# A nanobody against a bdelloid PDZ domain-containing protein

The binder covers a surface made of strands from both ends of the target sequence, a neighboring helix and several loops. The target is a PDZ domain-containing protein from Bdelloidea, possibly represented here by a single domain, and the binder is a 126-residue nanobody.

Target sequence: MALIPIVKVVDLYRHDQLEDGYGIEWIGDGNEGELRQETISVRSVQANCEHLPTQIRRSLSKILPGDVVVELNGVSTTNIGVREFIKNLKLSGSRVRIRLKSVVAVFSL

Starting nanobody: EVQLVESGGGLVQPGGSLRLSCAASGFNFEDYLMYWVRQAPGKGLEWVATIIGENENKYYVDSVKGRFTISRDNAKKSLYLQMNSLRAEDTAVYYCARQEPFSARNLRRSKANAYRGQGTLVTVSS

The two are predicted to dock like this:
């Protein structure tokens, strides 16, 4: 088993049936030891979305718990906290583009 | 049974080109996020490229940007890696990998799982 980092960009779409608009629970998670930076990551992705448009379901399926946000609509998020990130999401309208870092465990078949 | 079979590797001079192919079977290929990863002699596995959809959402490790192109043909259930301007440091076994689909039952995992084939050897000789 090998753990590798990858980068992905995902479009999220606002919908009335999605919790907090996009169906993603975000957390700030950066207080480790001496470091005071806050890492914005995905805690959970809403599960019961089978009645939503295909575009929305496909977007949500690309996001994993533990994914780390690094950009919102082309703007770096590495120097802001989760509270400011959520505020910026709410101001971004019906579609947002998010750059994520993901860690993938690779196994042989 | 799920299978991923890589091909197209070989010996090539620096500056040359190769096109790798990955034939997928035993699953609905179009539903899966796919990767190319590689392992150089004596080194760990390195992510090379990701493709999410057929025409967009392609991402690369910095060392291959502008030289490599990932693509897929969902009708042929195939993943490709076009490698141009090859360098000695590109020498590696190249694997295609599919990401295991996320489900509600996997909420405790903090990382994705991916499963790779047997690989194809690319040797770039000086």

All structures and outcomes here come from computation, and none is measured in an experiment. Residues are numbered sequentially along each chain, without an antibody numbering scheme. Each candidate is made from, and compared with, the best design so far, called the template.

## CDR3 and the target's C-terminal strand

The first candidate, Tyr115Val, is predicted to be deleterious. In the template, Tyr115 of the binder's third antigen-binding loop (CDR3) lies against target Phe107 and Leu109. With valine there, the complex cannot be modelled reliably. A short, branched side chain probably cannot cover these hydrophobic residues as an aromatic ring does, and Tyr115 stays.

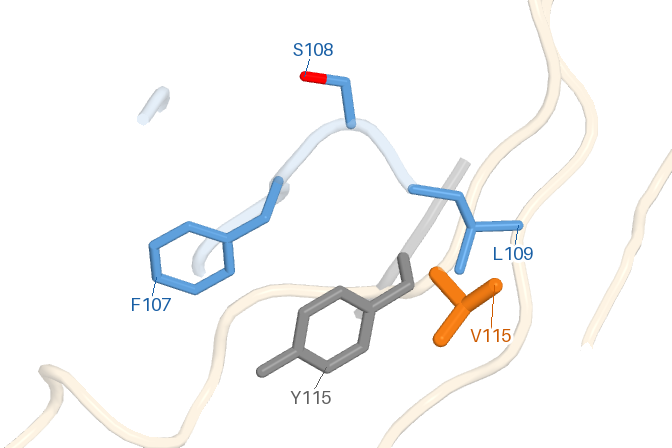
Tyr115Val laid onto the template's pose near target Phe107 and Leu109, with the old side chain in gray, the new one in orange and target residues in blue. Here and below, any dashes link polar atoms that lie close in one sampled model; only those that persist from model to model count as bonds in the text.

Ala112Tyr is computed to be unfavorable. Binder Ala112 touches target Leu64 and Val104, while its backbone hydrogen-bonds to those of target Val103 and Ala105. The candidate has no dependable placement on the target. Such close backbone pairing plausibly leaves too little room for a ring, and the change is dropped.

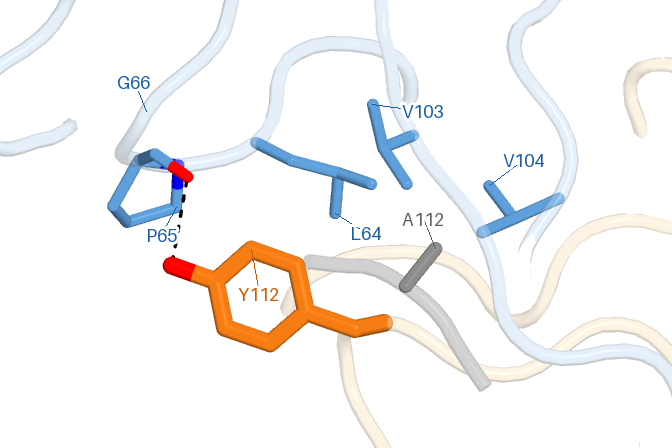
Ala112Tyr with target Leu64, Pro65, Val103 and Val104.

With Gln99Pro/Ala112Ile, the nanobody is predicted to bind more weakly. Binder Gln99 only grazes target Leu64 and Val104 in the template, and the candidate's binding mode is uncertain. Isoleucine may crowd the space that alanine fits, or proline may distort the base of CDR3. The two effects cannot be separated, and neither change is kept.

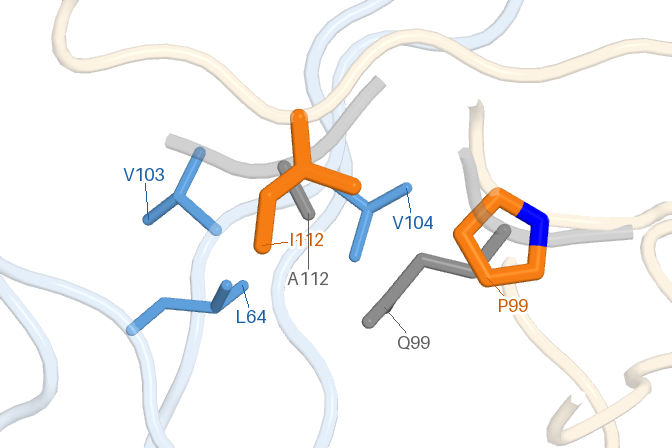
Gln99Pro/Ala112Ile laid onto the template's pose beside target Leu64, Val103 and Val104.

Phe102Val is predicted to be neutral. Valine rests on target Leu64 and Pro65 as phenylalanine does, although elsewhere binder Tyr59 loses touch with target Val7. A smaller hydrophobic side chain seems sufficient for this patch. The starting design remains the template.

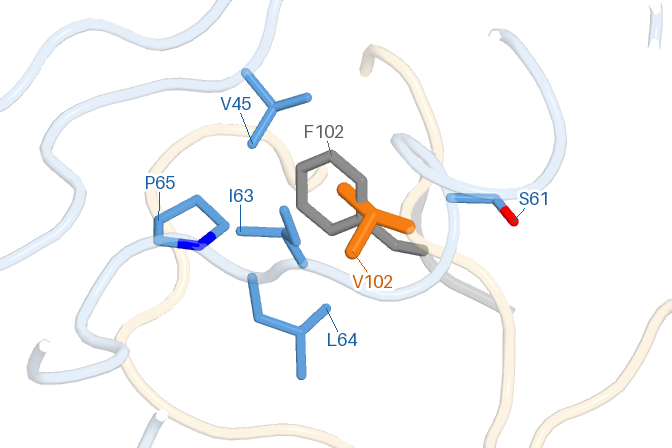
Phe102Val among target Val45, Ser61, Leu64 and Pro65.

## The N-terminal strand and the surrounding loops

Tyr59Met, in CDR2, is computed to be strongly favorable. Tyrosine lies along target Val7, Lys8 and Val9 and hydrogen-bonds to the Val9 backbone. Methionine gives up that bond but keeps the packing and also reaches target Arg99. Elsewhere, binder Leu33 now meets target Lys8 and Lys62, and binder Leu45 meets target Ile4. The flexible side chain may let this version of the nanobody settle more closely on the strand. This candidate becomes the template.

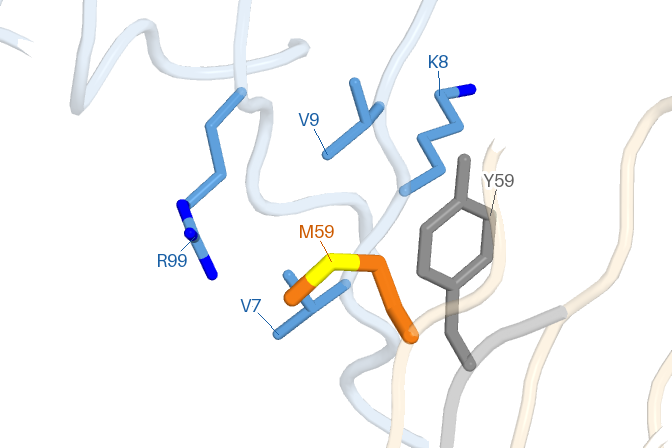
Tyr59Met with target Val7, Lys8, Val9 and Arg99.

For Ala104Pro, the predicted effect is neutral. Alanine touches target Ala47, and proline extends the contact to target Val45 and Gln46. The loop appears to tolerate the rigid ring, but the wider contact brings no clear gain, so Ala104 is retained.

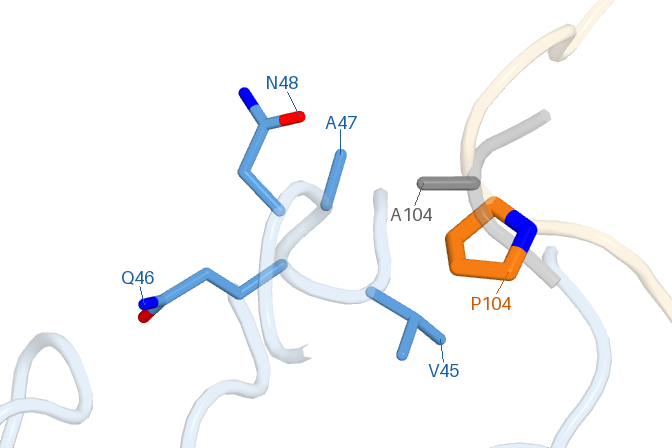
Ala104Pro beside target Val45, Gln46, Ala47 and Asn48.

The candidate Met59Tyr/Arg108Tyr/Ala112Arg is predicted to bind much more weakly. In the template, binder Met59 lies on the N-terminal strand, Arg108 has no lasting contact, and Ala112 sits against target Leu64 while pairing with the backbone of target Ala105. No reliable complex emerges for the candidate. Both the reversal at position 59 and the bulk at position 112 are plausible causes, given the earlier results. The template is unchanged.

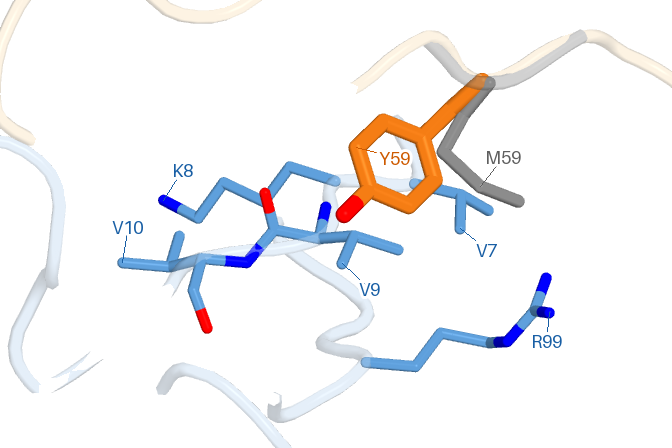
Met59Tyr laid onto the template's pose near target Val7, Lys8, Val9 and Arg99.

Asn28Thr/Leu33Tyr/Ala112Tyr is computed to be highly unfavorable. Binder Asn28 has no stable partner, Leu33 leans on target Lys8 and Lys62, and Ala112 adjoins target Leu64. After the changes, the model cannot place the nanobody with confidence. Ala112Tyr is already deleterious alone and probably contributes, but the share of the two CDR1 changes is unknown. None is carried forward.

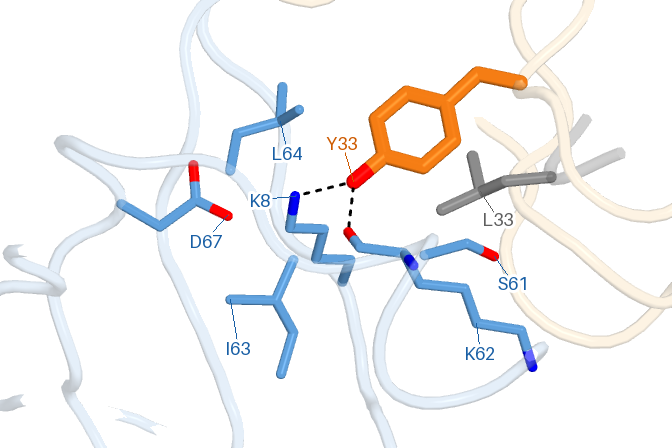
Leu33Tyr among target Lys8, Lys62, Leu64 and Asp67.

Together, Phe102Tyr/Asn113Lys are predicted to be beneficial. In the template, binder Phe102 touches target Leu64 and Pro65 and makes a backbone hydrogen bond with target Ser61, whereas Tyr102 keeps only the Pro65 contact. Binder Lys113 lies on target Phe107, as asparagine does. Lysine's longer aliphatic stem might suit that ring, but the contacts do not explain the gain or assign it to either change. Both enter the template.

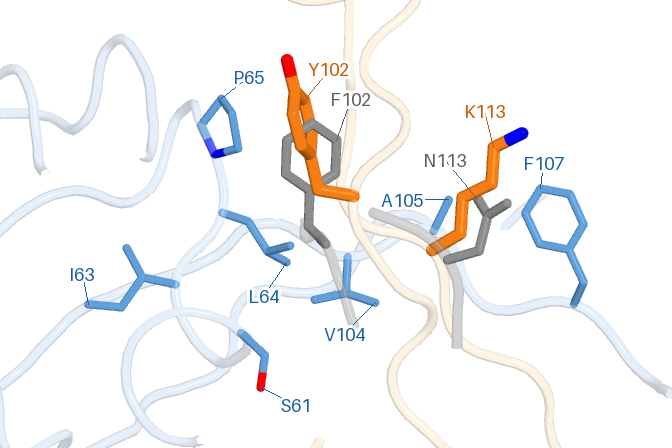
Phe102Tyr/Asn113Lys with target Ser61, Leu64, Pro65 and Phe107.

Tyr35Glu is predicted to be severely deleterious. The binder's tyrosine covers target Ile6 and Val104, one from each terminal strand, and with glutamate the docking becomes uncertain. Placing a carboxylate here would remove ring packing and bring a charge against nonpolar side chains, which likely accounts for the result. Tyr35 stays.

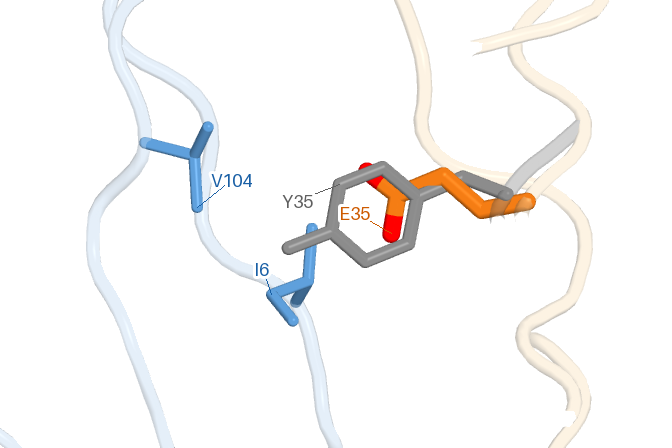
Tyr35Glu laid onto the template's pose beside target Ile6 and Val104.

## Lysines and arginines beside the strands

Leu33Asp/Asn57Asp is computed to be about neutral. Binder Asp33 loses leucine's contact with target Lys8 but forms a salt bridge with target Lys62, and position 57 trades packing on target Val9 for a salt bridge with target Arg97. Binder Glu54 also pairs with Lys62, while other contacts disappear, including that of binder Tyr35 with target Val104. The new ion pairs may only just repay the lost packing and the cost of stripping water from charged groups. The template does not change.

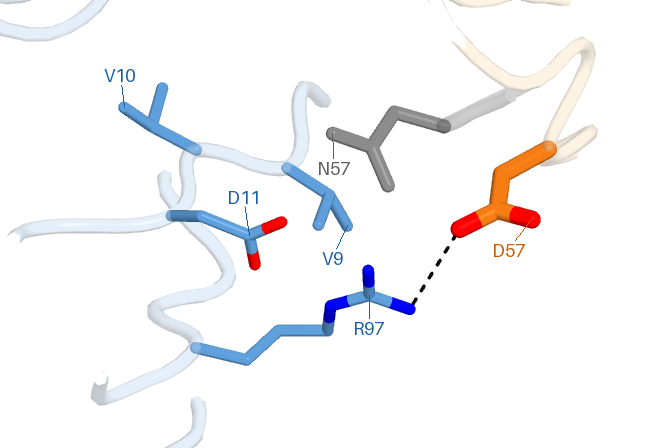
Asn57Asp near target Val9, Asp11 and Arg97.

With Leu33Asp/Asn57Asp/Met59Tyr, the nanobody is predicted to bind much more tightly. The aspartates again pair with target Lys62 and Arg97, while Tyr59 touches only target Val9 in place of methionine's broader footprint. The whole binder shifts: its Asp31 backbone hydrogen bond moves from target Lys62 to Arg58, its Tyr35 reaches target Lys8 and its Leu45 meets target Pro5. Binder Val2 and Leu4 leave target Leu109.

This candidate differs from the preceding one only at position 59, so tyrosine is clearly preferred here, although methionine is preferred in the starting design. The best residue at this position evidently depends on the rest of the binder, perhaps because the ring and the salt bridges suit the same shifted pose. All three changes pass into the template.

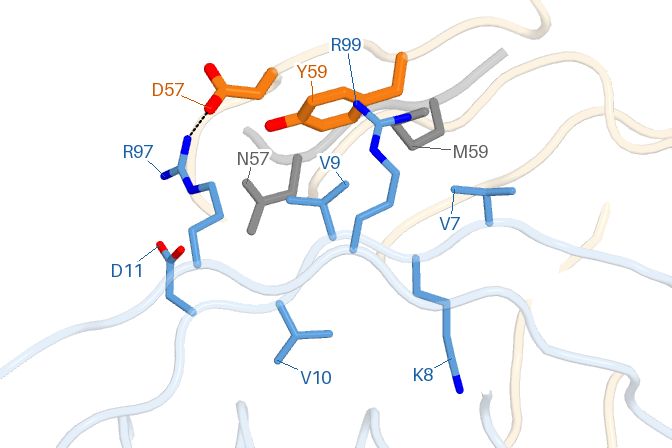
Asn57Asp/Met59Tyr with target Val7, Val9, Arg97 and Arg99.

Tyr35Trp/Gln99Tyr/Ala104Leu is computed to be strongly unfavorable. Trp35 keeps target Ile6 but exchanges Lys8 for Val104. Tyr99 preserves glutamine's hydrogen bonds to target Lys8 and the Lys62 backbone but loses Leu64. Position 104 moves from target Ala47 to Arg57, Leu60 and Ser61. Binder Thr50 also loses its hydrogen bond to the backbone of target Val7. The larger side chains may collectively disturb the fit, and all are discarded.

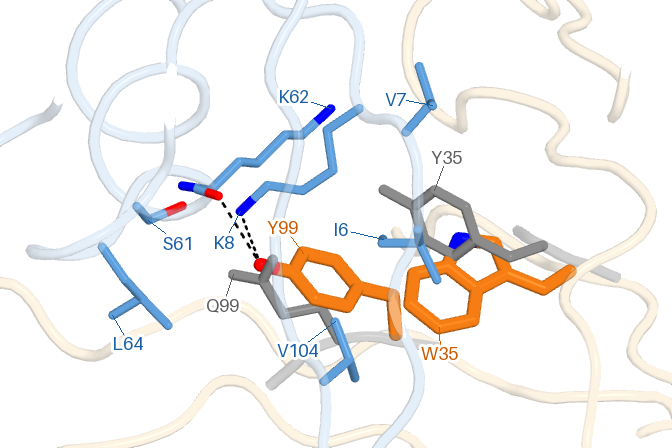
Tyr35Trp/Gln99Tyr among target Ile6, Lys8, Lys62, Leu64 and Val104.

Much weaker binding is predicted for Tyr59Arg/Arg105Ser. Arg59 still touches target Val9 and adds Val7 and Arg99, but this brings its positive charge close to that of Arg99. Ser105 hardly reaches target Ala47, on which the binder's arginine rests in the template. Charge repulsion and lost packing could both contribute, and neither change is adopted.

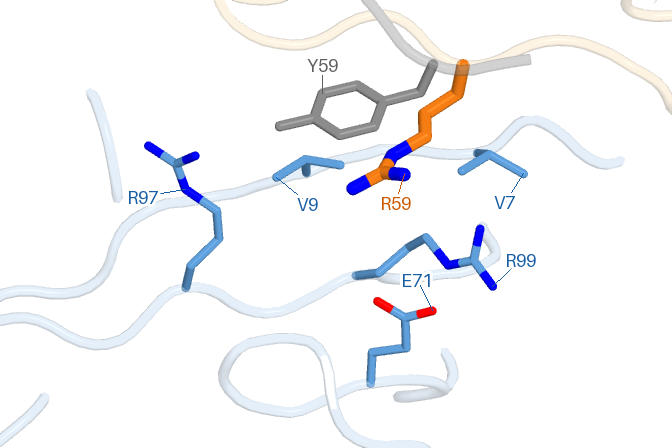
Tyr59Arg near target Val7, Val9, Arg97 and Arg99.

## The target helix at Arg58 and Lys62

Asp31Ser is predicted to be neutral. Binder Asp31 is linked to target Arg58 by a backbone hydrogen bond, whereas serine only brushes that residue. Neither the bond nor the charge at this position seems to matter much. The template keeps Asp31.

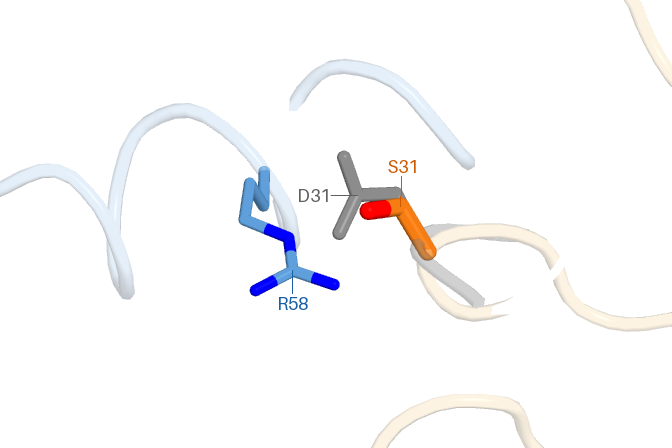
Asp31Ser beside target Arg58.

The pair Glu54Asp/Lys111Asn is computed to be highly unfavorable. Binder Glu54 lies against target Arg58 and forms salt bridges with both Arg58 and Lys62. Aspartate, one methylene shorter, makes only glancing contact with them. Position 111 goes from no persistent contact to a faint one with target Leu64. The lost salt bridges are a plausible cause, though the changes are not separated, and the template stands.

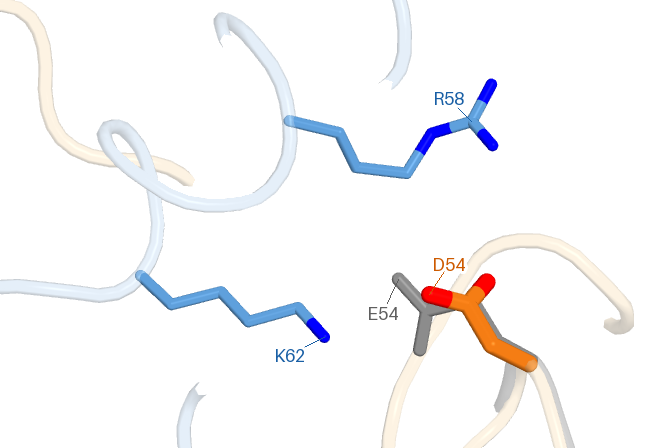
Glu54Asp with target Arg58 and Lys62.

Glu54Asp/Gln99Glu/Lys113Asn is predicted to be deleterious. Here the binder shifts, and Asp54 retains both salt bridges, though not the packing on target Arg58. Glu99 pairs with target Lys8 but gives up glutamine's contacts with the Lys62 backbone and Leu64, while Asn113 remains on target Phe107. Binder Tyr35 and Leu45 lose target Lys8 and Pro5, respectively. Salt bridges alone apparently do not preserve the fit, although no single change can be blamed. The candidate is set aside.

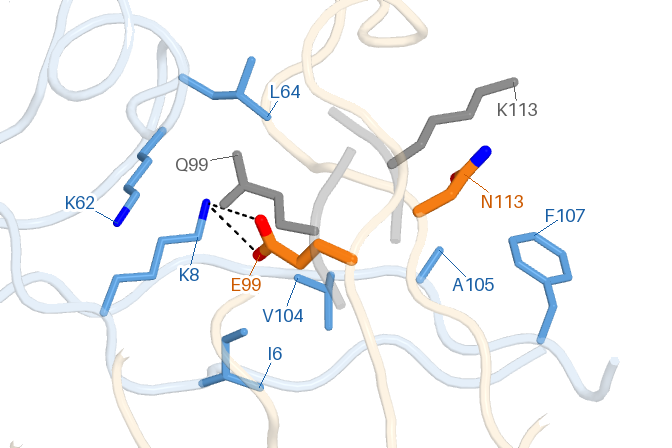
Gln99Glu/Lys113Asn among target Lys8, Lys62, Leu64 and Phe107.

With Glu54Trp alone, the nanobody is predicted to bind far more weakly. Tryptophan finds no steady partner, so this position's salt bridges to target Arg58 and Lys62 vanish. Binder Asp31, Tyr35 and Leu45 lose the contacts they gain with Leu33Asp/Asn57Asp/Met59Tyr, and binder Val2 and Leu4 return to target Leu109. This suggests that glutamate helps hold the shifted pose against the helix. Glu54 is kept.

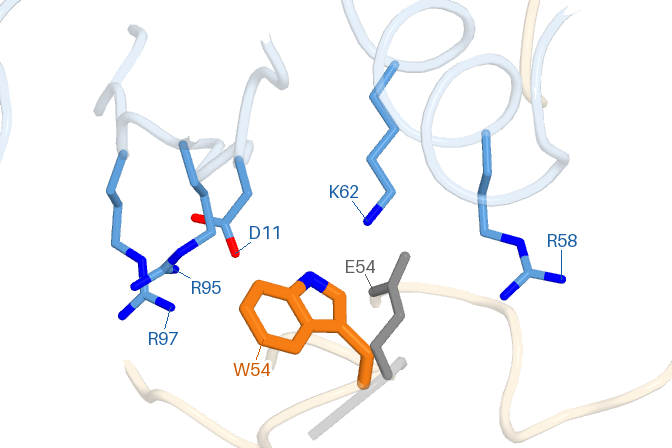
Glu54Trp with target Arg58, Lys62, Arg95 and Arg97.

## The whole interface

The best design is the template produced by Leu33Asp/Asn57Asp/Met59Tyr. Because position 59 returns to tyrosine, it differs from the start by Leu33Asp/Asn57Asp/Phe102Tyr/Asn113Lys. It is predicted to bind much more tightly than the starting nanobody, and its interface is modelled with confidence.

Final nanobody: EVQLVESGGGLVQPGGSLRLSCAASGFNFEDYDMYWVRQAPGKGLEWVATIIGENEDKYYVDSVKGRFTISRDNAKKSLYLQMNSLRAEDTAVYYCARQEPYSARNLRRSKAKAYRGQGTLVTVSS

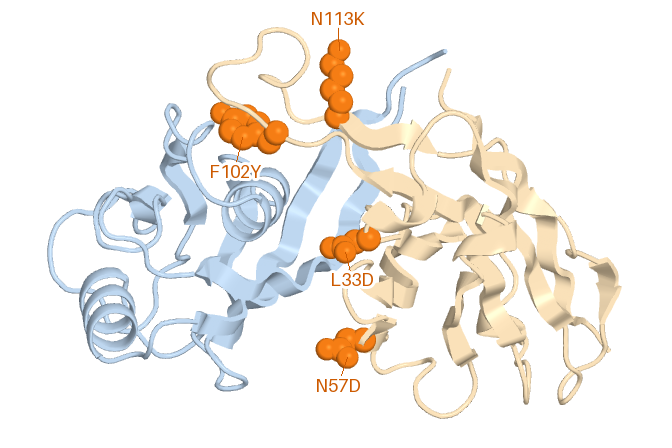
The whole final complex, with the target in pale blue, the binder in pale orange and the side chains that differ from the start as orange spheres.

The predictions favor a binder that covers the target's nonpolar strands and meets the nearby basic residues with acidic ones. Along the C-terminal strand, binder Ala114 pairs with the backbone of target Ala105 and Phe107, while binder Lys113 and Tyr115 lie against Phe107. Alanine is favored at position 112, where every candidate with a larger residue fares worse. The N-terminal strand is covered by binder Tyr35, Leu45, Trp47 and Tyr59. Position 59 is best chosen together with its neighbors, since methionine is favored in the starting design and tyrosine in the design carrying both aspartates.

On the charged side, the favored arrangement sets binder Glu54 against target Arg58 and Lys62, Asp33 against target Lys62, and Asp57 against target Arg97, with uncharged Gln99 hydrogen-bonding to target Lys8. Binder positions 31, 102 and 104 tolerate the single changes tried. The predictions disfavor bulk at 112, an acid at 35, valine in place of the ring at 115 and replacement of the glutamate at 54. Less certainly, they also disfavor a positive charge at 59, next to target Arg99.